User: The target is a Sel1 repeat protein from Arachnia, possibly a single domain of it.

Target sequence: MSQDVEALIDLGFKAYGRGDNTQAARWWRMAAAQRRSDAMVNLGLLVNNPADRDEATQWFFRAALLGNTDGMLLLSGILQEQGDHAVAQNWLQKAADLGDPRAVDALTRARNTPRRMETDPKHGETDQLDDLTLVD

Starting nanobody, numbered sequentially along the chain: DVQLQASGGGSVQAGGSLRLSCVASQNVFSLGITGWYRQVPGSQRERVALIGPSRIFYAGSVEGRFTISRDNAKNSIYLQMNNLKPEDSAVYYCRAVYNGDYWGQGTQVTVSS

Predicted structure:
């Protein structure tokens, strides 16, 4: 078994490409054990489902702690879905501070979006959180 | 629900080019694992090109000839296929894994000698 972490990530993608998510997760867990935050994001994505976000959240959080802005944005999306808007915003801001253009764009749109005058006065942009829940 | 619509397939002679497009009903390509797969009858779907969090990955048989790209403003990914060979003939599918696992319906590519 290769100890080259790039090979582990590649083996995970090969298994994923043939539909073998169990084997993909095995390869990516080995890469994550070597602190590869991109493998942590891959693992979170494999287990991310609407009925149970718990494992995905743990993987995205680990990636986010290592500075991975995909992890921060994915974690923010789950938190927004769950109603934890303030915590989600903090992760979005952290990704933006690191220069992630998706996060910067989302924060910019929130500041620039006019509020609507209809029965939903907050439609504007509570607004950008909605965009992030929908993957921006 | 997220829907993926693949298009751009067709018939071409060997050495030709095609560009495949996949449009999503929601923005699912800017995060997650997304890309293109292909299938010939009787075989499992095989990976062609993937975009993950930190890298783009190509099958060895297409590297240097195919290029995956993404346009987040249009919720789209593309596969530029150059120097096509008869063994590239297949149904090509786009896939996005983000908050679920979504597949397009496929588009046929046929490369004749």
């Amino acid at each position: 078994m290769s100890q080259d972490v790039e090979a582990l990530i590649d083996l995970g993608f090969k298994a994923y490409g043939r539909g073998d998510n169990t084997q993909a997760a095995r390869w990516w867990r080995m890469a994550a054990a070597q602190r590869r935050s991109d493998a942590m994001v891959n693992l979170g994505l494999l287990v991310n489902n609407p009925a149970d976000r718990d494992e995905a959240t743990q993987w995205f959080f680990r990636a986010a702690l290592l500075g991975n802005t995909d992890g921060m944005l994915l974690l923010s999306g789950i938190l927004q879905e769950q109603g934890d808007h303030a915590v989600a915003q903090n992760w979005l801001q952290k990704a933006a501070d690191l220069g992630d253009p998706r996060a910067v764009d989302a924060l910019t749109r929130a500041r620039n979006t006019p509020r609507r005058m209809e029965t939903d006065p907050k439609h504007g942009e509570t607004d950008q959180l909605d965009d992030l829940t929908l993957v921006d | 629900d997220v829907q993926l619509q693949a298009s751009g397939g067709g018939s071409v002679q060997a050495g030709g080019s095609l560009r495949l497009s996949c449009v999503a009903s929601q923005n699912v390509f800017s995060l997650g694992i997304t890309g293109w797969y292909r299938q010939v009858p009787g075989s499992q779907r095989e990976r062609v090109a993937l975009i993950g969090p930190s890298r783009i990955f190509y099958a060895g048989s297409v590297e240097g000839r195919f290029t995956i790209s993404r346009d987040n403003a249009k919720n789209s990914i593309y596969l530029q296929m150059n120097n096509l060979k008869p063994e590239d003939s297949a149904v090509y599918y786009c896939r996005a894994v983000y908050n679920g696992d979504y597949w397009g319906q496929g588009t046929q590519v046929t490369v004749s000698s």

All structures and outcomes here come from computation, and none from experiment.

What happens when the nanobody's Leu31 is mutated to Phe?

Expert: The mutant underperforms the starting design in silico, so the mutation is dropped. Leu31, in CDR1, rests against the target's Asp70, Leu73, Leu74 and Arg102. With Phe, no reliable binding arrangement emerges. The rigid aromatic ring may be too bulky for that patch.

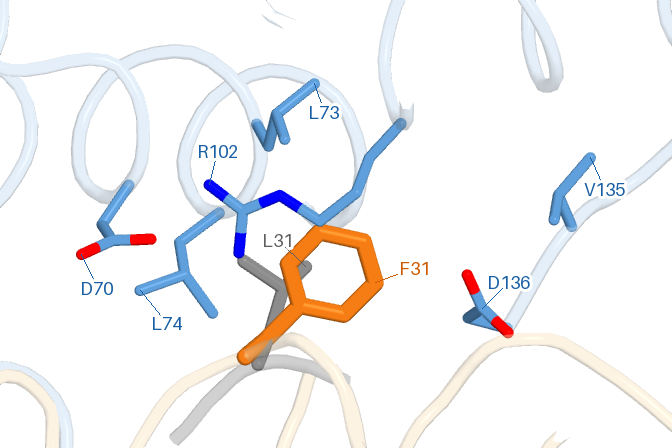
Leu31 to Phe near the target's Asp70, Leu73, Leu74 and Arg102, with the old side chain gray, the new one orange and target residues blue. In every panel, a dashed line is a polar contact in that particular model; the discussion ignores those that don't recur across predictions.

User: What about Val28 to Ile, also in CDR1?

Expert: Predicted binding is essentially unchanged, and the starting design remains the current lead. Neither side chain holds a steady contact with the target, which probably explains the indifference. The nanobody's Ile33 loses its contact with the target's Phe13, at no evident cost.

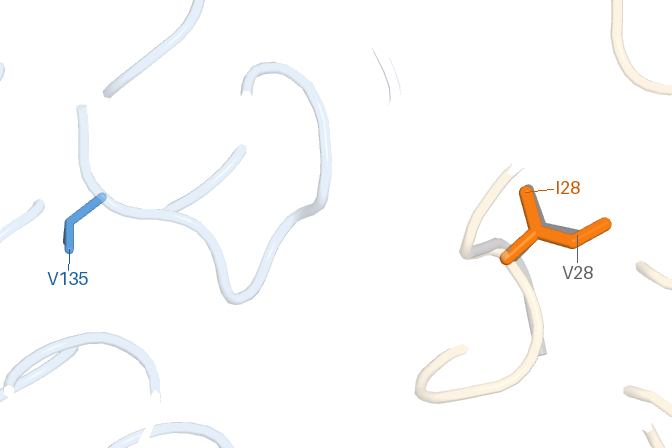
Val28 to Ile, shown with the target's Val135.

User: And Ile33 to Thr?

Expert: This is predicted to weaken binding and is not kept. Ile33, in CDR1, nestles among the target's Phe13, Tyr16, Trp28, Asn42 and Leu45, a largely hydrophobic cluster. The Thr mutant cannot be placed on the target with confidence. A smaller side chain bearing a hydroxyl is likely a poor partner for these rings and aliphatic surfaces.

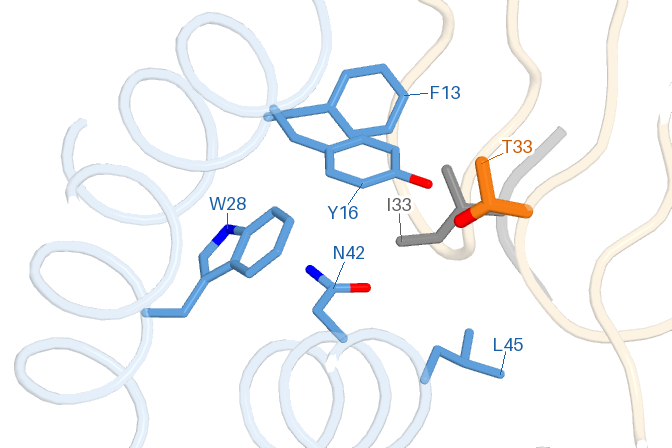
Ile33 to Thr beside the target's Phe13, Tyr16, Trp28, Asn42 and Leu45.

User: How does Ile33 to Arg fare together with Arg55 to Tyr?

Expert: The pair underperforms the current lead by a wide margin in silico and is discarded. Arg55, in CDR2, forms salt bridges with the target's Glu6 and Asp10 and lies against its Ile9 and Phe13. Tyr cannot supply that charge, while Arg33 would bring a charge into the hydrophobic cluster. The modelled complex becomes uncertain, and either mutation could be responsible.

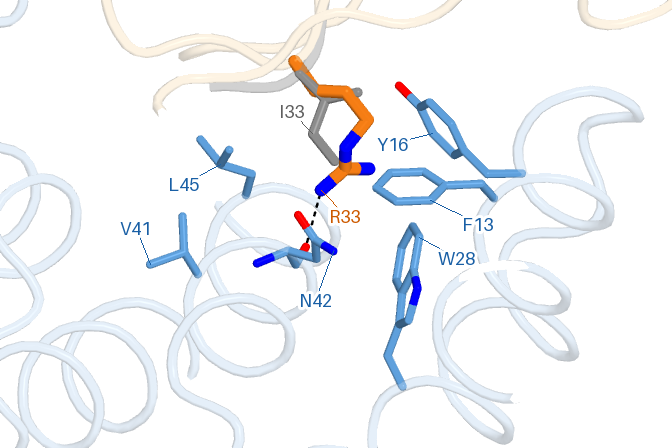
Ile33 to Arg, with the target's Phe13, Tyr16, Trp28, Val41, Asn42 and Leu45.

User: What about Val28 to Ile combined with Arg55 to Lys?

Expert: Binding is predicted to weaken, so the current lead stands. The mutant has no dependable placement on the target. Since Val28 to Ile is neutral alone, suspicion falls on Lys55. It keeps the positive charge, but its single amino group may span the target's Glu6 and Asp10 less well than the broad guanidinium of Arg.

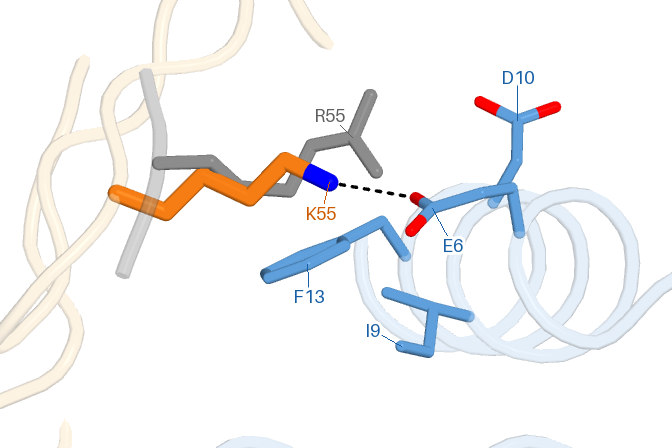
Arg55 to Lys near the target's Glu6, Ile9, Asp10 and Phe13.

User: What does Val97 to Leu do in CDR3?

Expert: It is predicted to strengthen binding greatly, and this mutant becomes the current lead. Val97 touches the target's Tyr16 and Leu45. Leu keeps both contacts and also reaches the target's Leu46. The extra carbon plausibly lets it cover hydrophobic surface that Val leaves exposed.

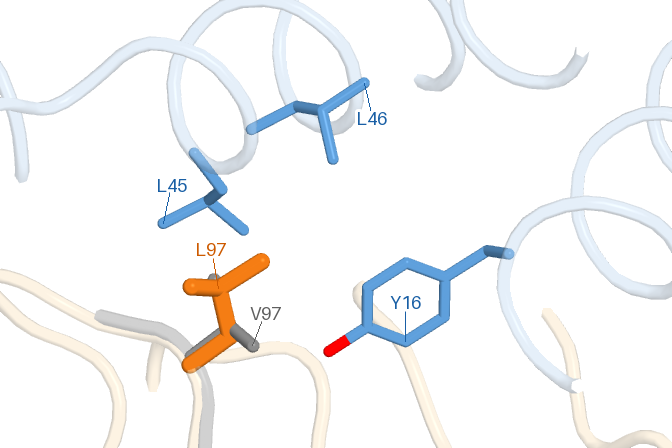
Val97 to Leu against the target's Tyr16, Leu45 and Leu46.

User: And Gly52 to Arg in CDR2?

Expert: This mutant outperforms the current lead in silico and replaces it, carrying Leu97 along. Gly52 has no stable contact, whereas Arg lies against the target's Phe13, hydrogen bonds to its Asn42 and forms a salt bridge with its Asp70.

The nanobody shifts, its Pro53 leaving the target's Val41 and its Ser54 losing a hydrogen bond and packing with the target's Asp38. The new interactions appear to outweigh those losses.

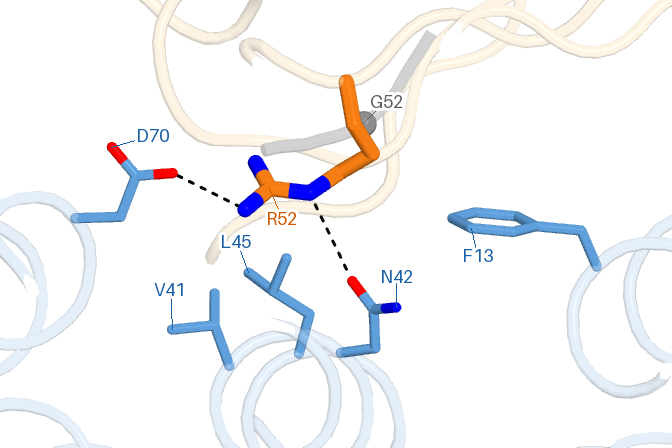
Gly52 to Arg among the target's Phe13, Val41, Asn42, Leu45 and Asp70.

User: How about Phe57 to Asp, in the same loop?

Expert: A large weakening of binding is predicted, so Phe57 stays. Its ring touches the target's Phe13, while Asp makes no lasting contact. The nanobody moves: its Ile33 loses the target's Tyr16 and Trp28, and its Leu31 loses the target's Asp70. Its Leu50 gains the target's Phe13 and its Arg95 hydrogen bonds to the backbone of the target's Tyr16, apparently without compensating.

Repulsion is a possible cause, because position 57 borders the target's Asp10 in the starting design.

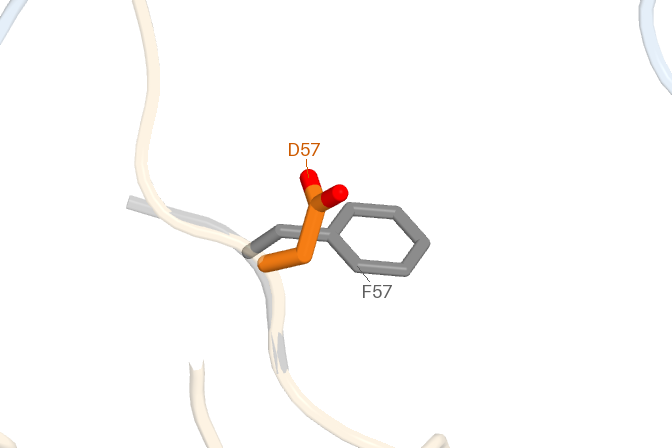
Phe57 to Asp, with the old binder laid onto the new pose and no target residue near enough to draw.

User: What happens with Leu50 to Ile?

Expert: In silico it underperforms heavily, and it is set aside. In the current lead, Leu50 of CDR2 touches the target's Tyr16, and Ile touches both Tyr16 and Phe13. The contacts therefore do not explain the drop, although branching closer to the backbone might fit this position less well.

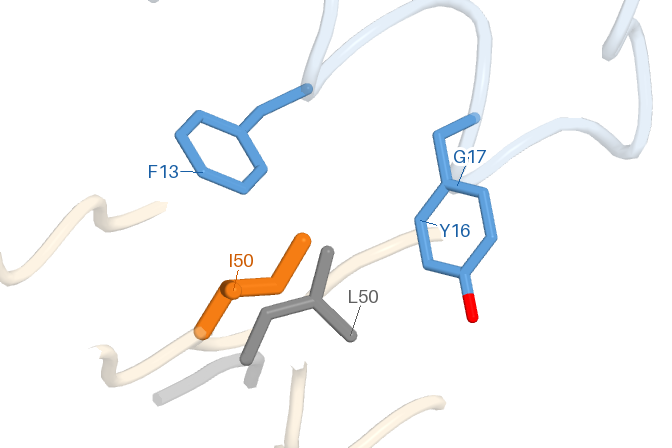
Leu50 to Ile next to the target's Phe13, Tyr16 and Gly17.

User: And Ser54 to Leu?

Expert: Predicted binding weakens sharply, leaving the current lead in place. This CDR2 position has had no steady target contact since Arg52 arrived, and Leu adds none. The contacts offer no explanation here, so a residue that makes none is not necessarily free to change.

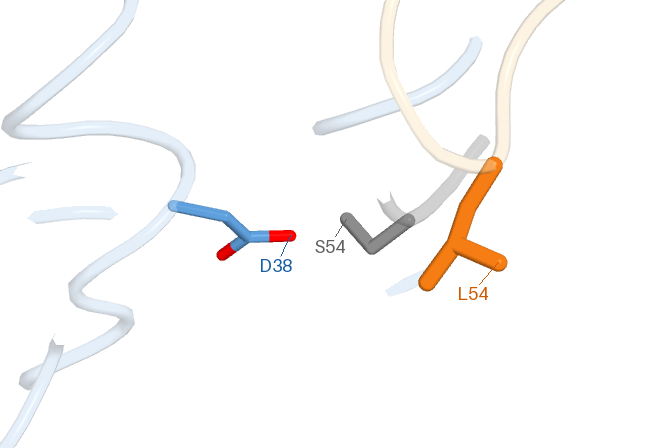
Ser54 to Leu, shown with the target's Asp38.

User: What about Leu31 to Ile along with Phe57 to Asn?

Expert: Together they are predicted to strengthen binding, and both join Arg52 and Leu97 in the current lead. Ile31 keeps the contacts with the target's Asp70, Leu73 and Leu74, and trades its Arg102 for its Leu134. Asn57 still touches the target's Phe13, and the nanobody's Tyr98 gains the target's Val135.

Added hydrophobic contact with the target's C-terminal loop may help, but neither mutation can be credited separately.

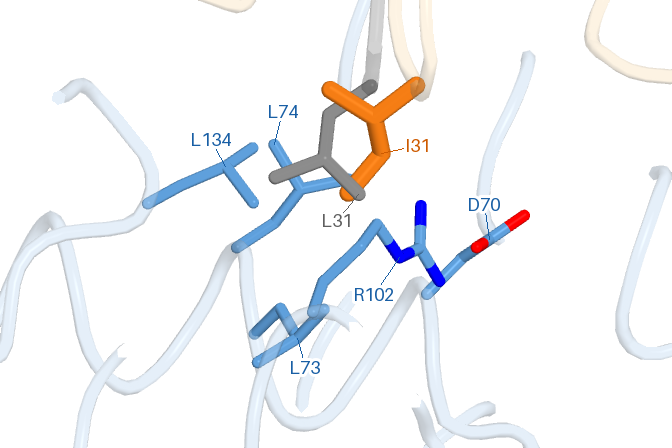
Leu31 to Ile among the target's Asp70, Leu73, Leu74, Arg102 and Leu134.

User: How does Ile33 to Leu compare?

Expert: It performs about level with the current lead in silico, and Ile33 is retained. Leu keeps the target's Phe13 and Tyr16 but loses its Trp28, Asn42 and Leu45. This suggests that an aliphatic side chain of this size against the two rings matters more than the full set of contacts.

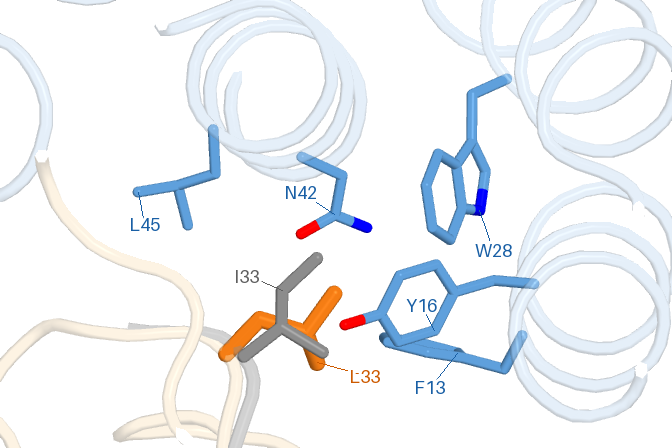
Ile33 to Leu beside the target's Phe13, Tyr16, Trp28, Asn42 and Leu45.

User: What about Arg52 to Asp with Arg55 to Val?

Expert: This mutant is predicted to weaken binding severely and is not carried forward. Asp52 only grazes the target's Phe13 and Asn42, losing the hydrogen bond, the Asp70 salt bridge and packing with the target's Val41 and Leu45. Val55 keeps only the target's Phe13, giving up Ile9 and the Glu6 and Asp10 salt bridges.

The nanobody's Ile31 and Tyr98 also lose the target's Leu134 and Val135, respectively. Its Asn57 gains a hydrogen bond to the target's Asp10, and the like-charge pairing of Arg55 with the target's Arg36 disappears. Still, losing charge complementarity probably dominates, though each mutation's share is unknown.

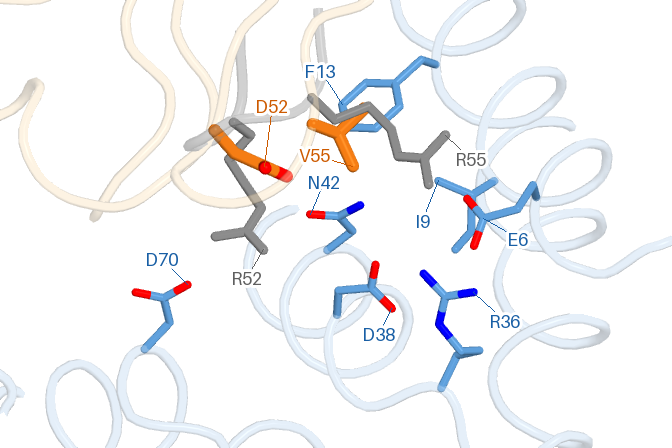
Arg55 to Val and Arg52 to Asp, with the target's Glu6, Ile9, Phe13, Arg36, Asp38, Asn42 and Asp70.

User: And Ile31 to Leu paired with Arg55 to Gly?

Expert: The combination underperforms markedly in silico, so neither is adopted. No trustworthy complex is predicted. Leu31 is compatible with a well-defined interface in earlier designs, which makes Gly55 the likelier cause, though it is not tested alone. Gly has no side chain to meet the target's Glu6, Asp10, Ile9 or Phe13.

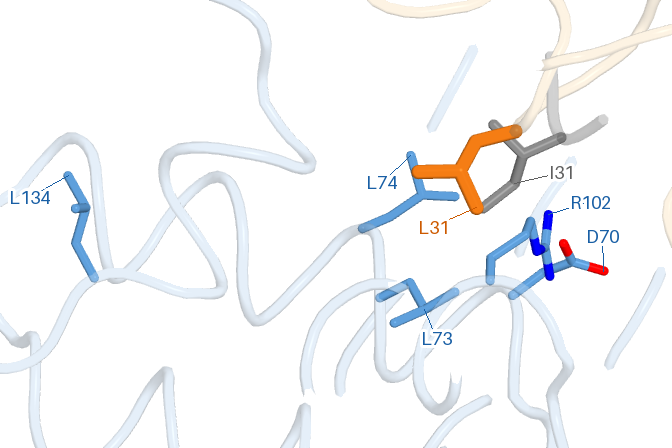
Ile31 to Leu near the target's Asp70, Leu73, Leu74, Arg102 and Leu134.

User: What does Ile33 to Asn do?

Expert: The prediction is for much weaker binding, and the current lead holds. The nanobody's position on the target becomes unclear. Asn is similar in size to Ile, but its polar amide would probably give up water with little return against the target's Phe13, Tyr16 and Trp28.

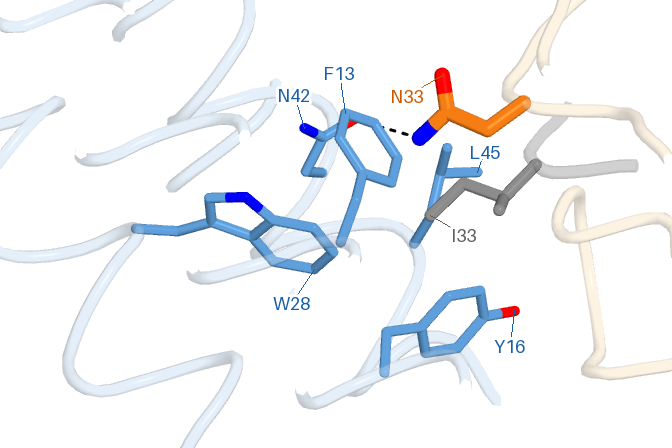
Ile33 to Asn amid the target's Phe13, Tyr16, Trp28, Asn42 and Leu45.

User: How about Ile31 to Val?

Expert: Val underperforms in silico, so Ile31 stays. The smaller side chain keeps the target's Leu74 and picks up its Arg102, but loses its Asp70, Leu73 and Leu134. One carbon fewer seems to leave this patch underfilled.

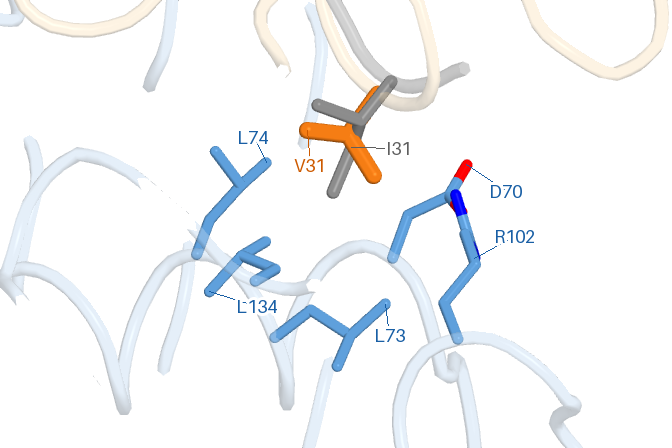
Ile31 to Val, with the target's Asp70, Leu73, Leu74, Arg102 and Leu134.

User: And Ile33 to Phe?

Expert: It is predicted to weaken binding substantially and is left out. The mutant yields no convincing arrangement on the target. Phe is hydrophobic, but its ring probably crowds the space by the target's Phe13, Tyr16 and Trp28, which accommodates Ile or Leu.

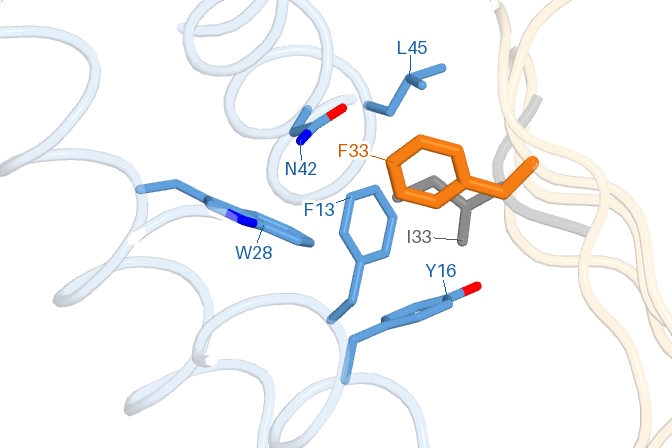
Ile33 to Phe beside the target's Phe13, Tyr16, Trp28, Asn42 and Leu45.

User: What happens with Asn57 to Ile?

Expert: Computed binding hardly changes, and Asn57 is kept. Both side chains touch the target's Phe13. The position appears to accept polar or hydrophobic neutral residues, consistent with negative charge being the difficulty with Asp.

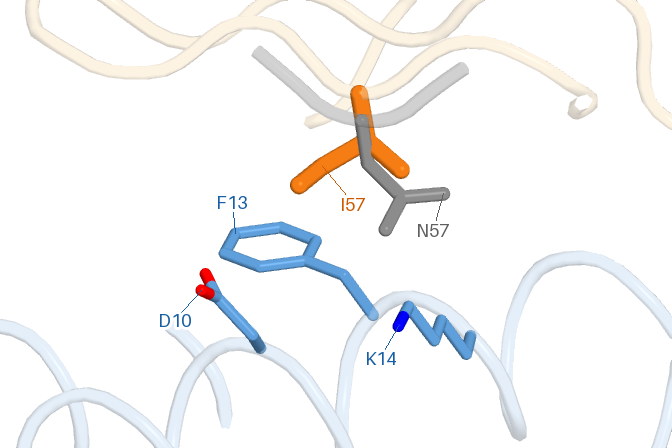
Asn57 to Ile near the target's Asp10, Phe13 and Lys14.

User: Which design comes out best overall, and what does this target want from a binder?

Expert: The best carries Leu31 to Ile, Gly52 to Arg, Phe57 to Asn and Val97 to Leu. It far outperforms the starting design in silico, with a confidently predicted interface.

Final sequence: DVQLQASGGGSVQAGGSLRLSCVASQNVFSIGITGWYRQVPGSQRERVALIRPSRINYAGSVEGRFTISRDNAKNSIYLQMNNLKPEDSAVYYCRALYNGDYWGQGTQVTVSS

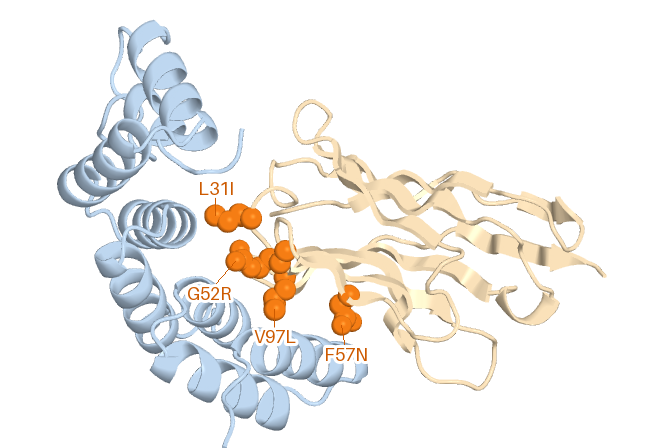
The whole final complex, with the target pale blue, the nanobody pale orange and side chains that differ from the start as orange spheres.

The predictions favor well-sized aliphatic side chains on the target's hydrophobic surfaces. Nanobody position 33 takes Ile or Leu against the target's Phe13 and Tyr16, with Leu50 alongside. Leu97 reaches the target's Tyr16, Leu45 and Leu46, and Ile31 covers its Leu73, Leu74 and Leu134.

They also favor Arg at positions 52 and 55, the first meeting the target's Asn42 and Asp70, the second its Glu6 and Asp10. The evidence for Arg55 comes from its contacts and from paired mutations. The nanobody's Ser30, Tyr98 and Asn99 add backbone hydrogen bonds with the target's Arg102, Asn48 and Arg53, respectively, but are not varied. Position 57 tolerates Asn or Ile.

In the nanobody, the predictions disfavor polar residues or Phe at 33, Phe or Val at 31, Asp at 57, and mutants that give up either of those arginines. Ile at 50 and Leu at 54 are also disfavored, for reasons the contacts do not reveal.